User: The patch this binder covers, on the DUF6265 domain-containing protein from Brevundimonas, is a run of strands edged by loops. The binder is a 92-residue minibinder, and here are both chains.
Target: MIAMIAAVLLASPSPGPQSAVDLRWMEGVWRACHPGRETVETWTHASEGLLFGHSTTRRGGRLTEWEQLRIIARGGVTLYQAMPNGRDAVDFMLVDQNPQGAVFENRENDWPNVIVYEREGDVMTATIRGLEGENEPVMTWAFEPGDQTSCD
Starting binder: MKVNNFKLKIKEEEWNNLSELMAEILKKLGIKDREAVLTDEEYIEFVDFLEEKADRVWYKETPGHITIWYRVDGELYELEFIYGEEEEEEEQ

Structure prediction before any mutation:
Amino acid sequence: MIAMIAAVLLASPSPGPQSAVDLRWMEGVWRACHPGRETVETWTHASEGLLFGHSTTRRGGRLTEWEQLRIIARGGVTLYQAMPNGRDAVDFMLVDQNPQGAVFENRENDWPNVIVYEREGDVMTATIRGLEGENEPVMTWAFEPGDQTSCD
Amino acid sequence: MKVNNFKLKIKEEEWNNLSELMAEILKKLGIKDREAVLTDEEYIEFVDFLEEKADRVWYKETPGHITIWYRVDGELYELEFIYGEEEEEEEQ
């Protein structure tokens, strides 16, 4: 089990590296449609280094899961915090990014260990997975803008 | 609305060692082969039953493709669905 190099932190507050933690592309109301299942995830960009989010999942119209979410950058560390059903946070550290993509990791969590968001045009994909290879379970969502997409 | 025919594919190895849960689902839907075509309603019923009875279910979706894992009695199983207008990719 691994050393705690709390991942590679991109955390210089000097004029360069702070701007590399820009997650405004995640802001919006997003809907992922799957037959018999709908997930709506909302992100609000509150300020640099702070986004608030929440999601709901419905099956057959009934709410089956919900989650509160937060992304916060403090002291050179950026954390994705998942609070399933509003309970204790599970933290995933930002370990990689590009202009419209972000990878968050928690090597100590049982499952998942990795959260990936990527945006291409009007589609934002979210993926959660383990650390290990082929045939490991993966969960994905293909999110489209909620005001432009309807499930059924 | 778009009507999708969901083509179920169960790996031969798993077909030869079906979980009791999967055997029950297949019997309920009248499915007798490891490859079968389901309507939207049958797919939803399949997934609803799986979600209700399995210990956990995972979905990976790519264009026209859904991989499902489920765990039951400590064992992990995998299956896939192909849907939409991409049946030609199945022959590769």
What does that patch offer, and how does the starting design meet it?

Reply: The target's strands present H34, R37, R59, M139 and T140, and its loops add P35, G36, W111, P137 and V138. That makes a patch part greasy, part positively charged. The binder's third helix brings D48 and E51 to R59, with Y43 and I44 near H34 and P35. Its third strand, R56 to E61, runs from W111 to T140, and F6, I66, W69 and L76 add hydrophobic contacts. All of this, including every effect on binding, is estimated from modelled structures and has not been tested by experiment.

User: The first candidate carries two mutations on strand 3: Y to F at position 59 and E to V at position 61. Y59 lies against the target's R37 and M139 and pairs backbone to backbone with T140. E61 hydrogen-bonds to H34, and its backbone does so to T140. How is the thermodynamic favourability of binding affected?

Reply: It is predicted to go down, by a large margin, so the starting design stays the current lead. The model cannot settle on how the two chains sit together, so no new contacts can be read. V61 has no polar group to offer H34, which may contribute, but the pair can't be separated here.

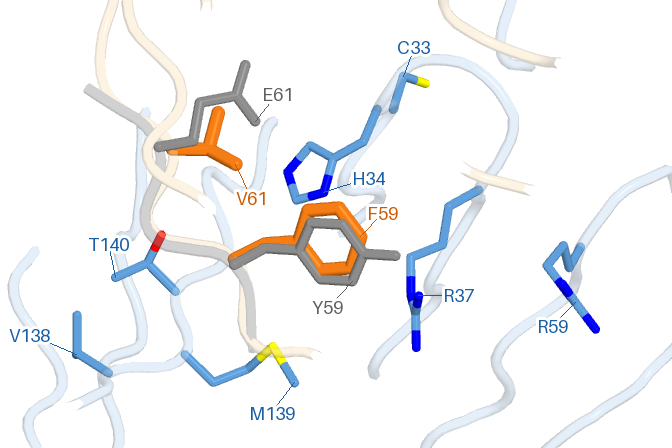
Y to F at position 59 and E to V at position 61, with old side chains in gray, new ones in orange, and target residues including H34, R37 and M139 in blue. These views use one predicted model apiece and draw its polar contacts as dashes; the text follows the consensus of the predictions, so the two can differ.

User: Next, Y to H at position 43 and D to E at position 48, both on helix 3, plus L to V at position 76 on strand 5. Y43 hydrogen-bonds to the target's H34, D48 forms a salt bridge with R59, and L76 touches P137. Is binding to the target preserved in this variant?

Reply: No, the prediction is a large reduction, and the current lead stands. The modelled placement is too uncertain to show what the new residues touch. E48 keeps the negative charge, so charge alone doesn't explain the result, and nothing here says which mutation matters most.

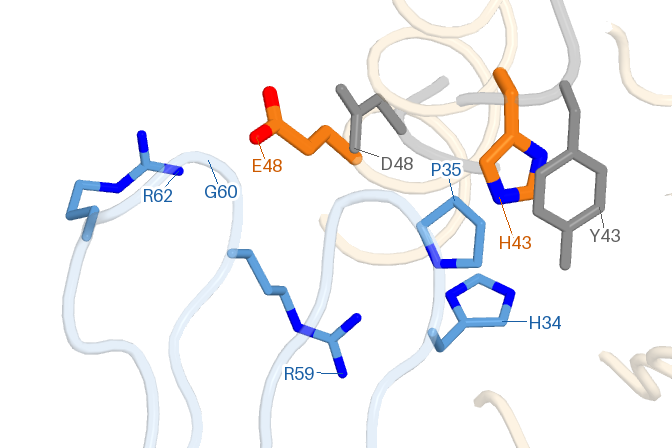
Y to H at position 43 and D to E at position 48, near the target's H34, P35 and R59.

User: D to E at position 48 comes up again, now with E to Q at position 61. D48 holds its salt bridge with the target's R59, while E61 hydrogen-bonds to H34 and, through its backbone, to T140. How does this candidate fare against the current lead?

Reply: Far worse, by prediction, and it is not carried forward. Again there is no dependable interface to inspect. Both changes look mild on paper: E48 is still acidic, and Q61 is still polar. The contacts don't explain so large a drop.

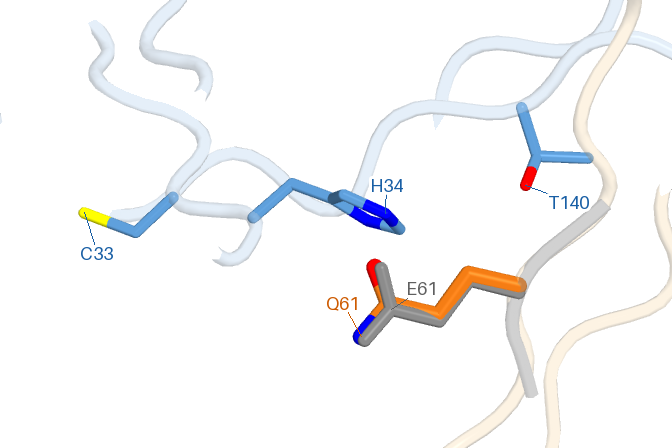
E to Q at position 61, laid onto the earlier design's pose beside the target's H34 and T140.

User: Now two leucines: D to L at position 48 on the helix and W to L at position 69 on strand 4. D48 pairs with the target's R59, and W69 covers P137 and V138. How is the thermodynamic favourability of binding affected?

Reply: It is expected to go down a long way, leaving the current lead in place. The new contacts can't be trusted enough to describe. A likely reason is that L48 has no charge to pair with R59, though the smaller, non-aromatic L69 could be as much to blame.

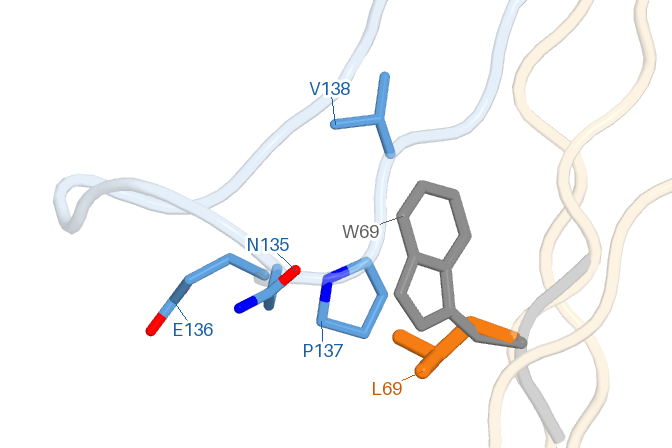
W to L at position 69, laid onto the earlier design's pose beside the target's E136, P137 and V138.

User: The next candidate has Y to S at position 59 and I to V at position 66, on neighbouring strands 3 and 4. Y59 rests against the target's R37 and M139 and pairs with T140 through its backbone; I66 sits against H34. Is binding preserved?

Reply: No, it is predicted to be greatly reduced, so neither mutation is kept. The model gives no reliable position for the binder. Serine is small and has no ring to cover R37 and M139, which is a plausible cause, but I66V would have to be seen alone to be sure.

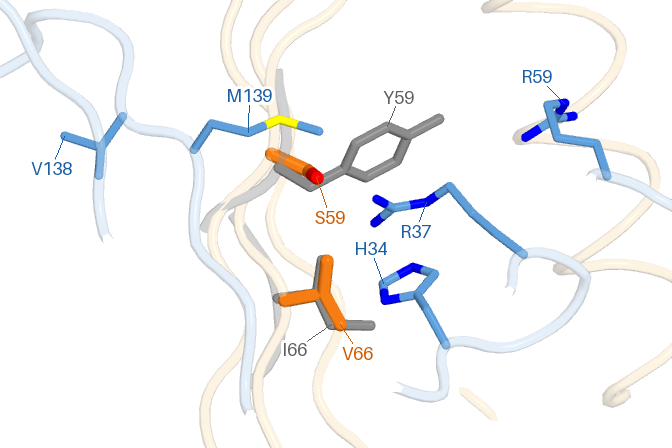
Y to S at position 59 and I to V at position 66, laid onto the earlier design's pose beside the target's H34, R37 and M139.

User: What about R to V at position 56, on strand 3, with W to Y at position 69? R56 lies on the target's W111, and W69 on P137 and V138. How does this candidate fare against the current lead?

Reply: It fares far worse in the predictions, and the lead doesn't change. No trustworthy contacts emerge for V56 or Y69. Tyrosine keeps an aromatic ring but is smaller than tryptophan, and valine is shorter than arginine and uncharged; either loss of reach could matter.

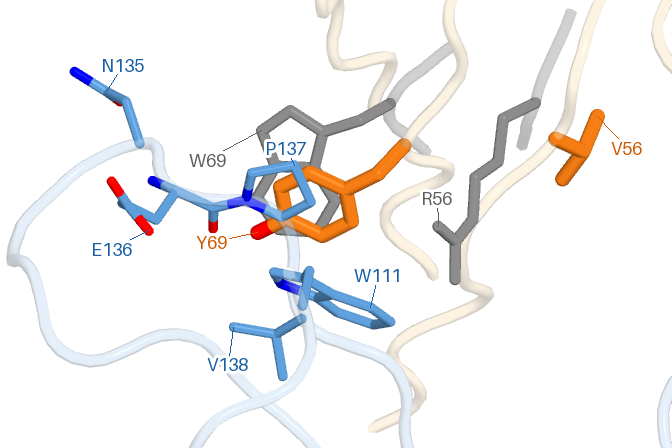
W to Y at position 69 and R to V at position 56, laid onto the earlier design's pose beside the target's W111, P137 and V138.

User: R to V at position 56 returns, this time with Y to Q at position 59. The old residues are the arginine on the target's W111 and the tyrosine over R37 and M139, paired by its backbone with T140. How is the thermodynamic favourability of binding affected?

Reply: It goes down sharply, according to the model, and the current lead is retained. Where the new side chains would settle remains unclear. Q59 is polar but has no aromatic ring, which may suit M139 poorly; V56 shares the suspicion.

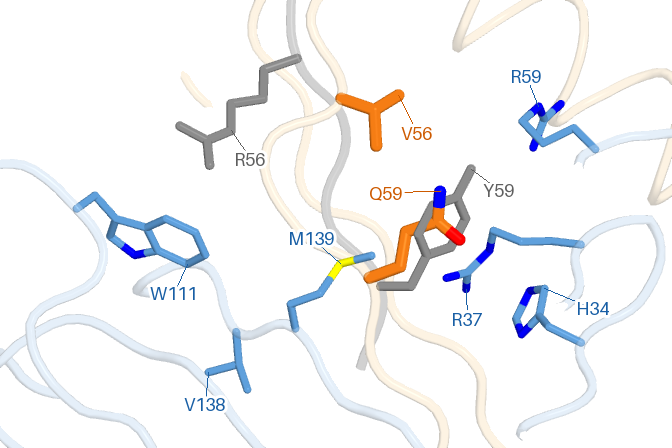
Y to Q at position 59 and R to V at position 56, laid onto the earlier design's pose beside the target's R37, W111 and M139.

User: Here is I to V at position 66 on its own. I66, on strand 4, rests against the target's H34. Is binding to the target preserved?

Reply: Preserved and improved, by prediction, so V66 enters the current lead. The shorter valine still touches H34, and nearby E61 gains a salt bridge with R37, which may be where the benefit comes from. The result also bears on the earlier pairing with Y59S: since I66V alone is favourable, the serine becomes the likelier culprit there.

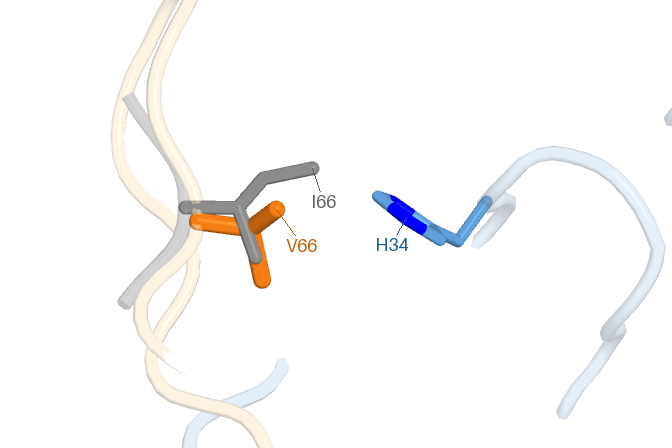
I to V at position 66, beside the target's H34.

User: With V66 in place, consider N to K at position 4, in a loop near the start of the binder. N4 has no lasting contact with the target. How does the candidate fare against the current lead?

Reply: About equally, the model suggests, and the lead is kept as it is. K4 doesn't reach the target either, which fits the flat result. Elsewhere, Y43 lets go of H34 and I44 of P35, while the binder's Y83 comes to rest on P35. Why those shifts follow from this mutation isn't clear.

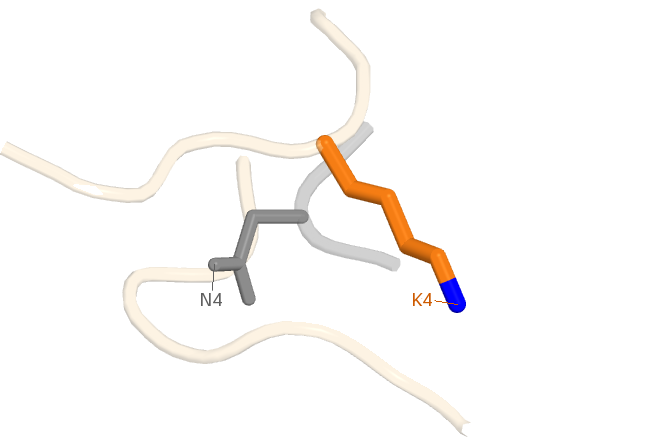
N to K at position 4, with no target residue close enough to be drawn.

User: Next is W to R at position 69, alone. In the current lead, W69 lies against the target's E136, P137 and V138. How is the thermodynamic favourability of binding affected?

Reply: It is predicted to go down by a wide margin, so W69 stays. The modelled complex is too unsure to give contacts for R69. With no other change involved, the loss traces to this position: a charged side chain probably makes a poor substitute for a broad aromatic one over P137 and V138, even with the acidic E136 nearby.

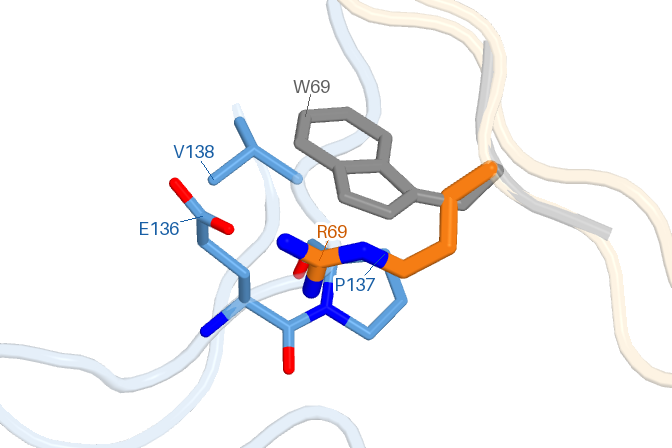
W to R at position 69, laid onto the earlier design's pose beside the target's E136, P137 and V138.

User: Three mutations on strand 3 now: R to Q at position 56, Y to F at position 59 and T to E at position 62. R56 covers the target's W111, Y59 touches R37 and M139 and pairs with T140 through its backbone, and T62 touches nothing steadily. Is binding preserved?

Reply: No, it's reduced in the predictions, though less drastically than in the worst candidates, and the lead is unchanged. F59 keeps all of Y59's contacts, E62 makes none, and E51 gains salt bridges with R37 and R59. Q56, however, no longer holds on to W111. That loss may outweigh the gains, though the three changes are not separated.

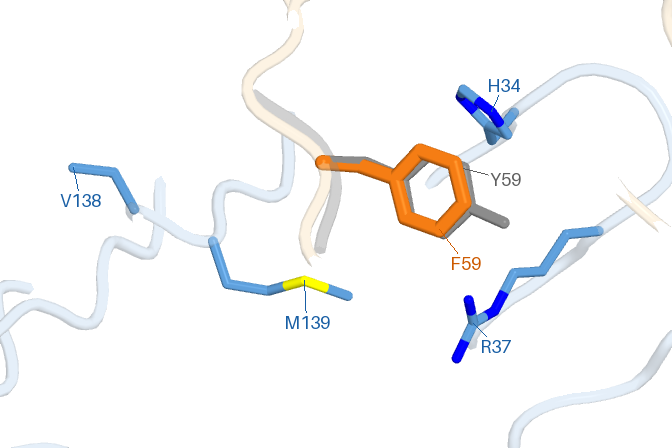
Y to F at position 59, beside the target's R37, V138 and M139.

User: The next candidate joins F to L at position 6, on strand 1, with R to F at position 56. F6 sits on the target's P35, and R56 on W111. How does it fare against the current lead?

Reply: Far worse, as modelled, and both old residues remain. The interface can't be resolved well enough to list new contacts. L6 gives up the ring that meets P35, while F56 trades arginine's charge for a ring; either might be responsible.

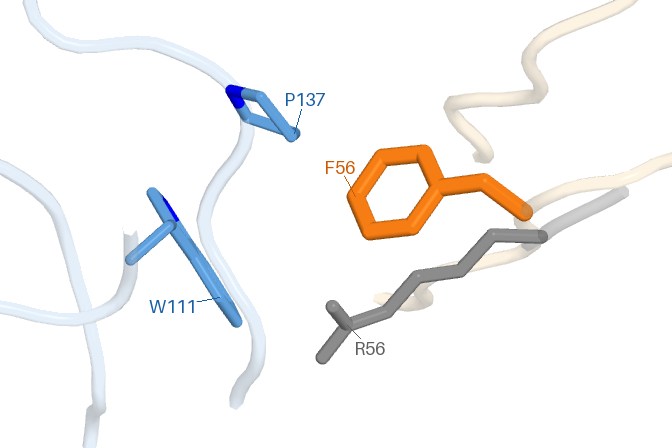
R to F at position 56, laid onto the earlier design's pose beside the target's W111 and P137.

User: Two tyrosines next: D to Y at position 40 on helix 3 and E to Y at position 61 on strand 3. D40 has no steady contact. E61 touches and hydrogen-bonds to the target's H34, forms a salt bridge with R37, and bonds to T140 through its backbone. How is the thermodynamic favourability of binding affected?

Reply: It goes up, by prediction, and both tyrosines join the current lead. Y40 now reaches G36. Y61 lies across H34 and R37 and keeps the backbone bond to T140. D48 gains a salt bridge with R62, and E51 gains them with R37 and R59, while Y43 loses H34 and I44 loses P35. The added aromatic surface probably helps, but the two mutations can't be credited separately.

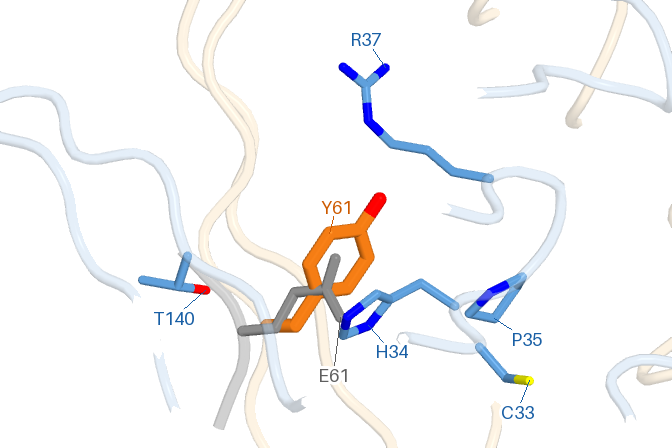
E to Y at position 61, beside the target's H34, P35, R37 and T140.

User: Then Y to V at position 61 tests that new tyrosine by itself. Y61 covers the target's H34 and R37, with its backbone bonded to T140. Is binding preserved?

Reply: No, it is predicted to be strongly reduced, so Y61 stays. V61 ends up without a dependable set of contacts. As a lone change, this does isolate the position: valine is probably too small, and has no ring, to cover H34 and R37.

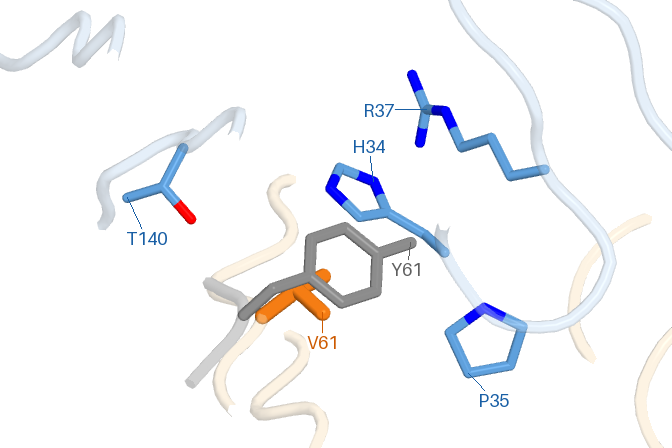
Y to V at position 61, beside the target's H34, P35, R37 and T140.

User: The next candidate combines W to T at position 58 on strand 3 with V to I at position 66 and I to L at position 68 on strand 4. W58 touches the target's W111, P137 and V138; V66 and I68 have no steady contact in the current lead. How does it fare?

Reply: It fares better in the predictions, and all three mutations are carried forward, which returns position 66 to isoleucine. T58 touches W111 and M139, and its side chain hydrogen-bonds to the backbone of V138. I66 reaches P35, as does Y61, while L68 stays clear of the target. The new polar bond may offset the lost tryptophan surface, but the gain belongs to the set.

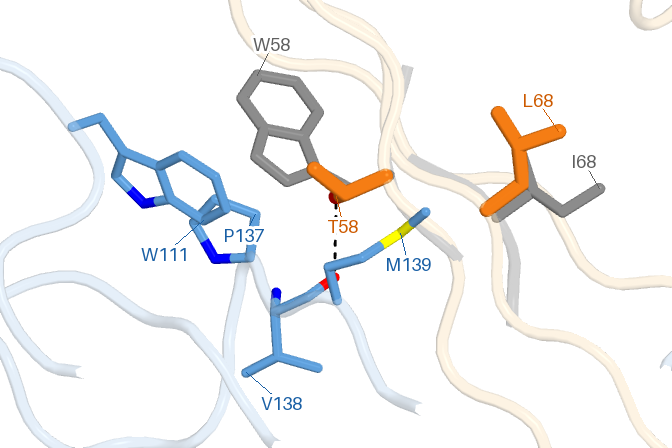
W to T at position 58 and I to L at position 68, beside the target's W111, P137, V138 and M139.

User: Now D to E at position 48, Y to F at position 61 and E to D at position 78 on strand 5. D48 bridges to the target's R59 and R62. Y61 covers H34, P35 and R37, with its backbone bonded to T140. E78 sits near E136, which carries the same charge. How is the thermodynamic favourability of binding affected?

Reply: It is expected to go down heavily, and none of the three is kept. The model offers no firm placement to read. Each swap is conservative: E48 and D78 stay acidic, and F61 loses only tyrosine's hydroxyl. The contacts don't show which one does the damage.

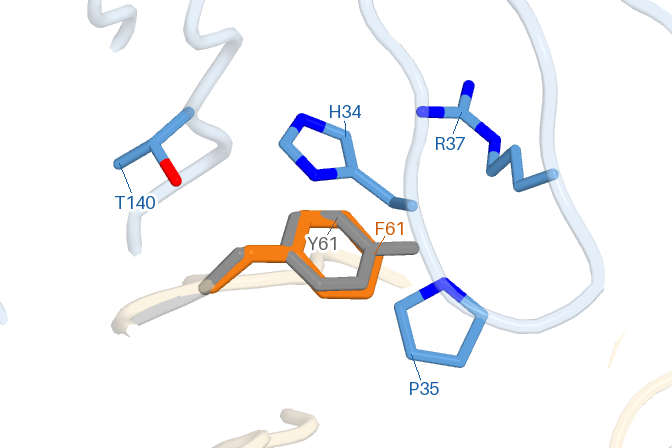
Y to F at position 61, laid onto the earlier design's pose beside the target's H34, P35, R37 and T140.

User: Which design finishes as the best, and what does it hold on to?

Reply: The best is the lead from the candidate with T58, I66 and L68. It differs from the start by D40Y, W58T, E61Y and I68L, and is predicted to bind far better.
Final binder: MKVNNFKLKIKEEEWNNLSELMAEILKKLGIKDREAVLTYEEYIEFVDFLEEKADRVTYKYTPGHITLWYRVDGELYELEFIYGEEEEEEEQ
Its modelled interface is a confident one. D48 and E51 hold R59, with D48 also on R62; strand 3 spans W111 to T140; Y61 covers H34, P35 and R37; and W69 sits over E136, P137 and V138.

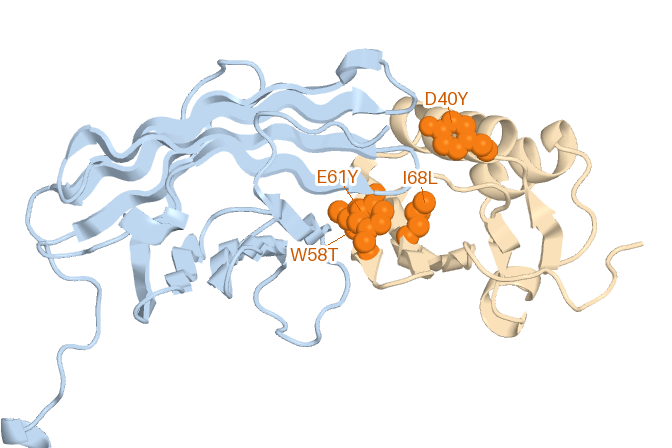
The whole final complex, with the target in pale blue, the binder in pale orange, and side chains that differ from the start as orange spheres.

User: So what does this target want from a binder?

Reply: The predictions favor a large aromatic at position 69 over P137 and V138: arginine alone fails badly there, and leucine and tyrosine fail in company. At position 61 they favor tyrosine over H34 and R37, and clearly disfavor valine. Tyrosine at position 59 is the safest choice, with serine the most suspect replacement.

Acidic residues at positions 48 and 51 suit the target's arginines. Aspartate is the safer acid at 48, since every candidate with glutamate there does poorly, though always alongside other changes. Arginine at 56 looks worth keeping on W111, because valine, glutamine and phenylalanine all appear in weaker candidates, again never alone.

Some positions give more room. Threonine works at 58 within its set, and 66 accepts valine or isoleucine depending on its surroundings. Position 4 hardly matters. What to avoid is trimming the aromatics at 61 and 69 or putting a charge over P137 and V138. E78 remains an open question: it sits near the like-charged E136, and no neutral residue has been tried there.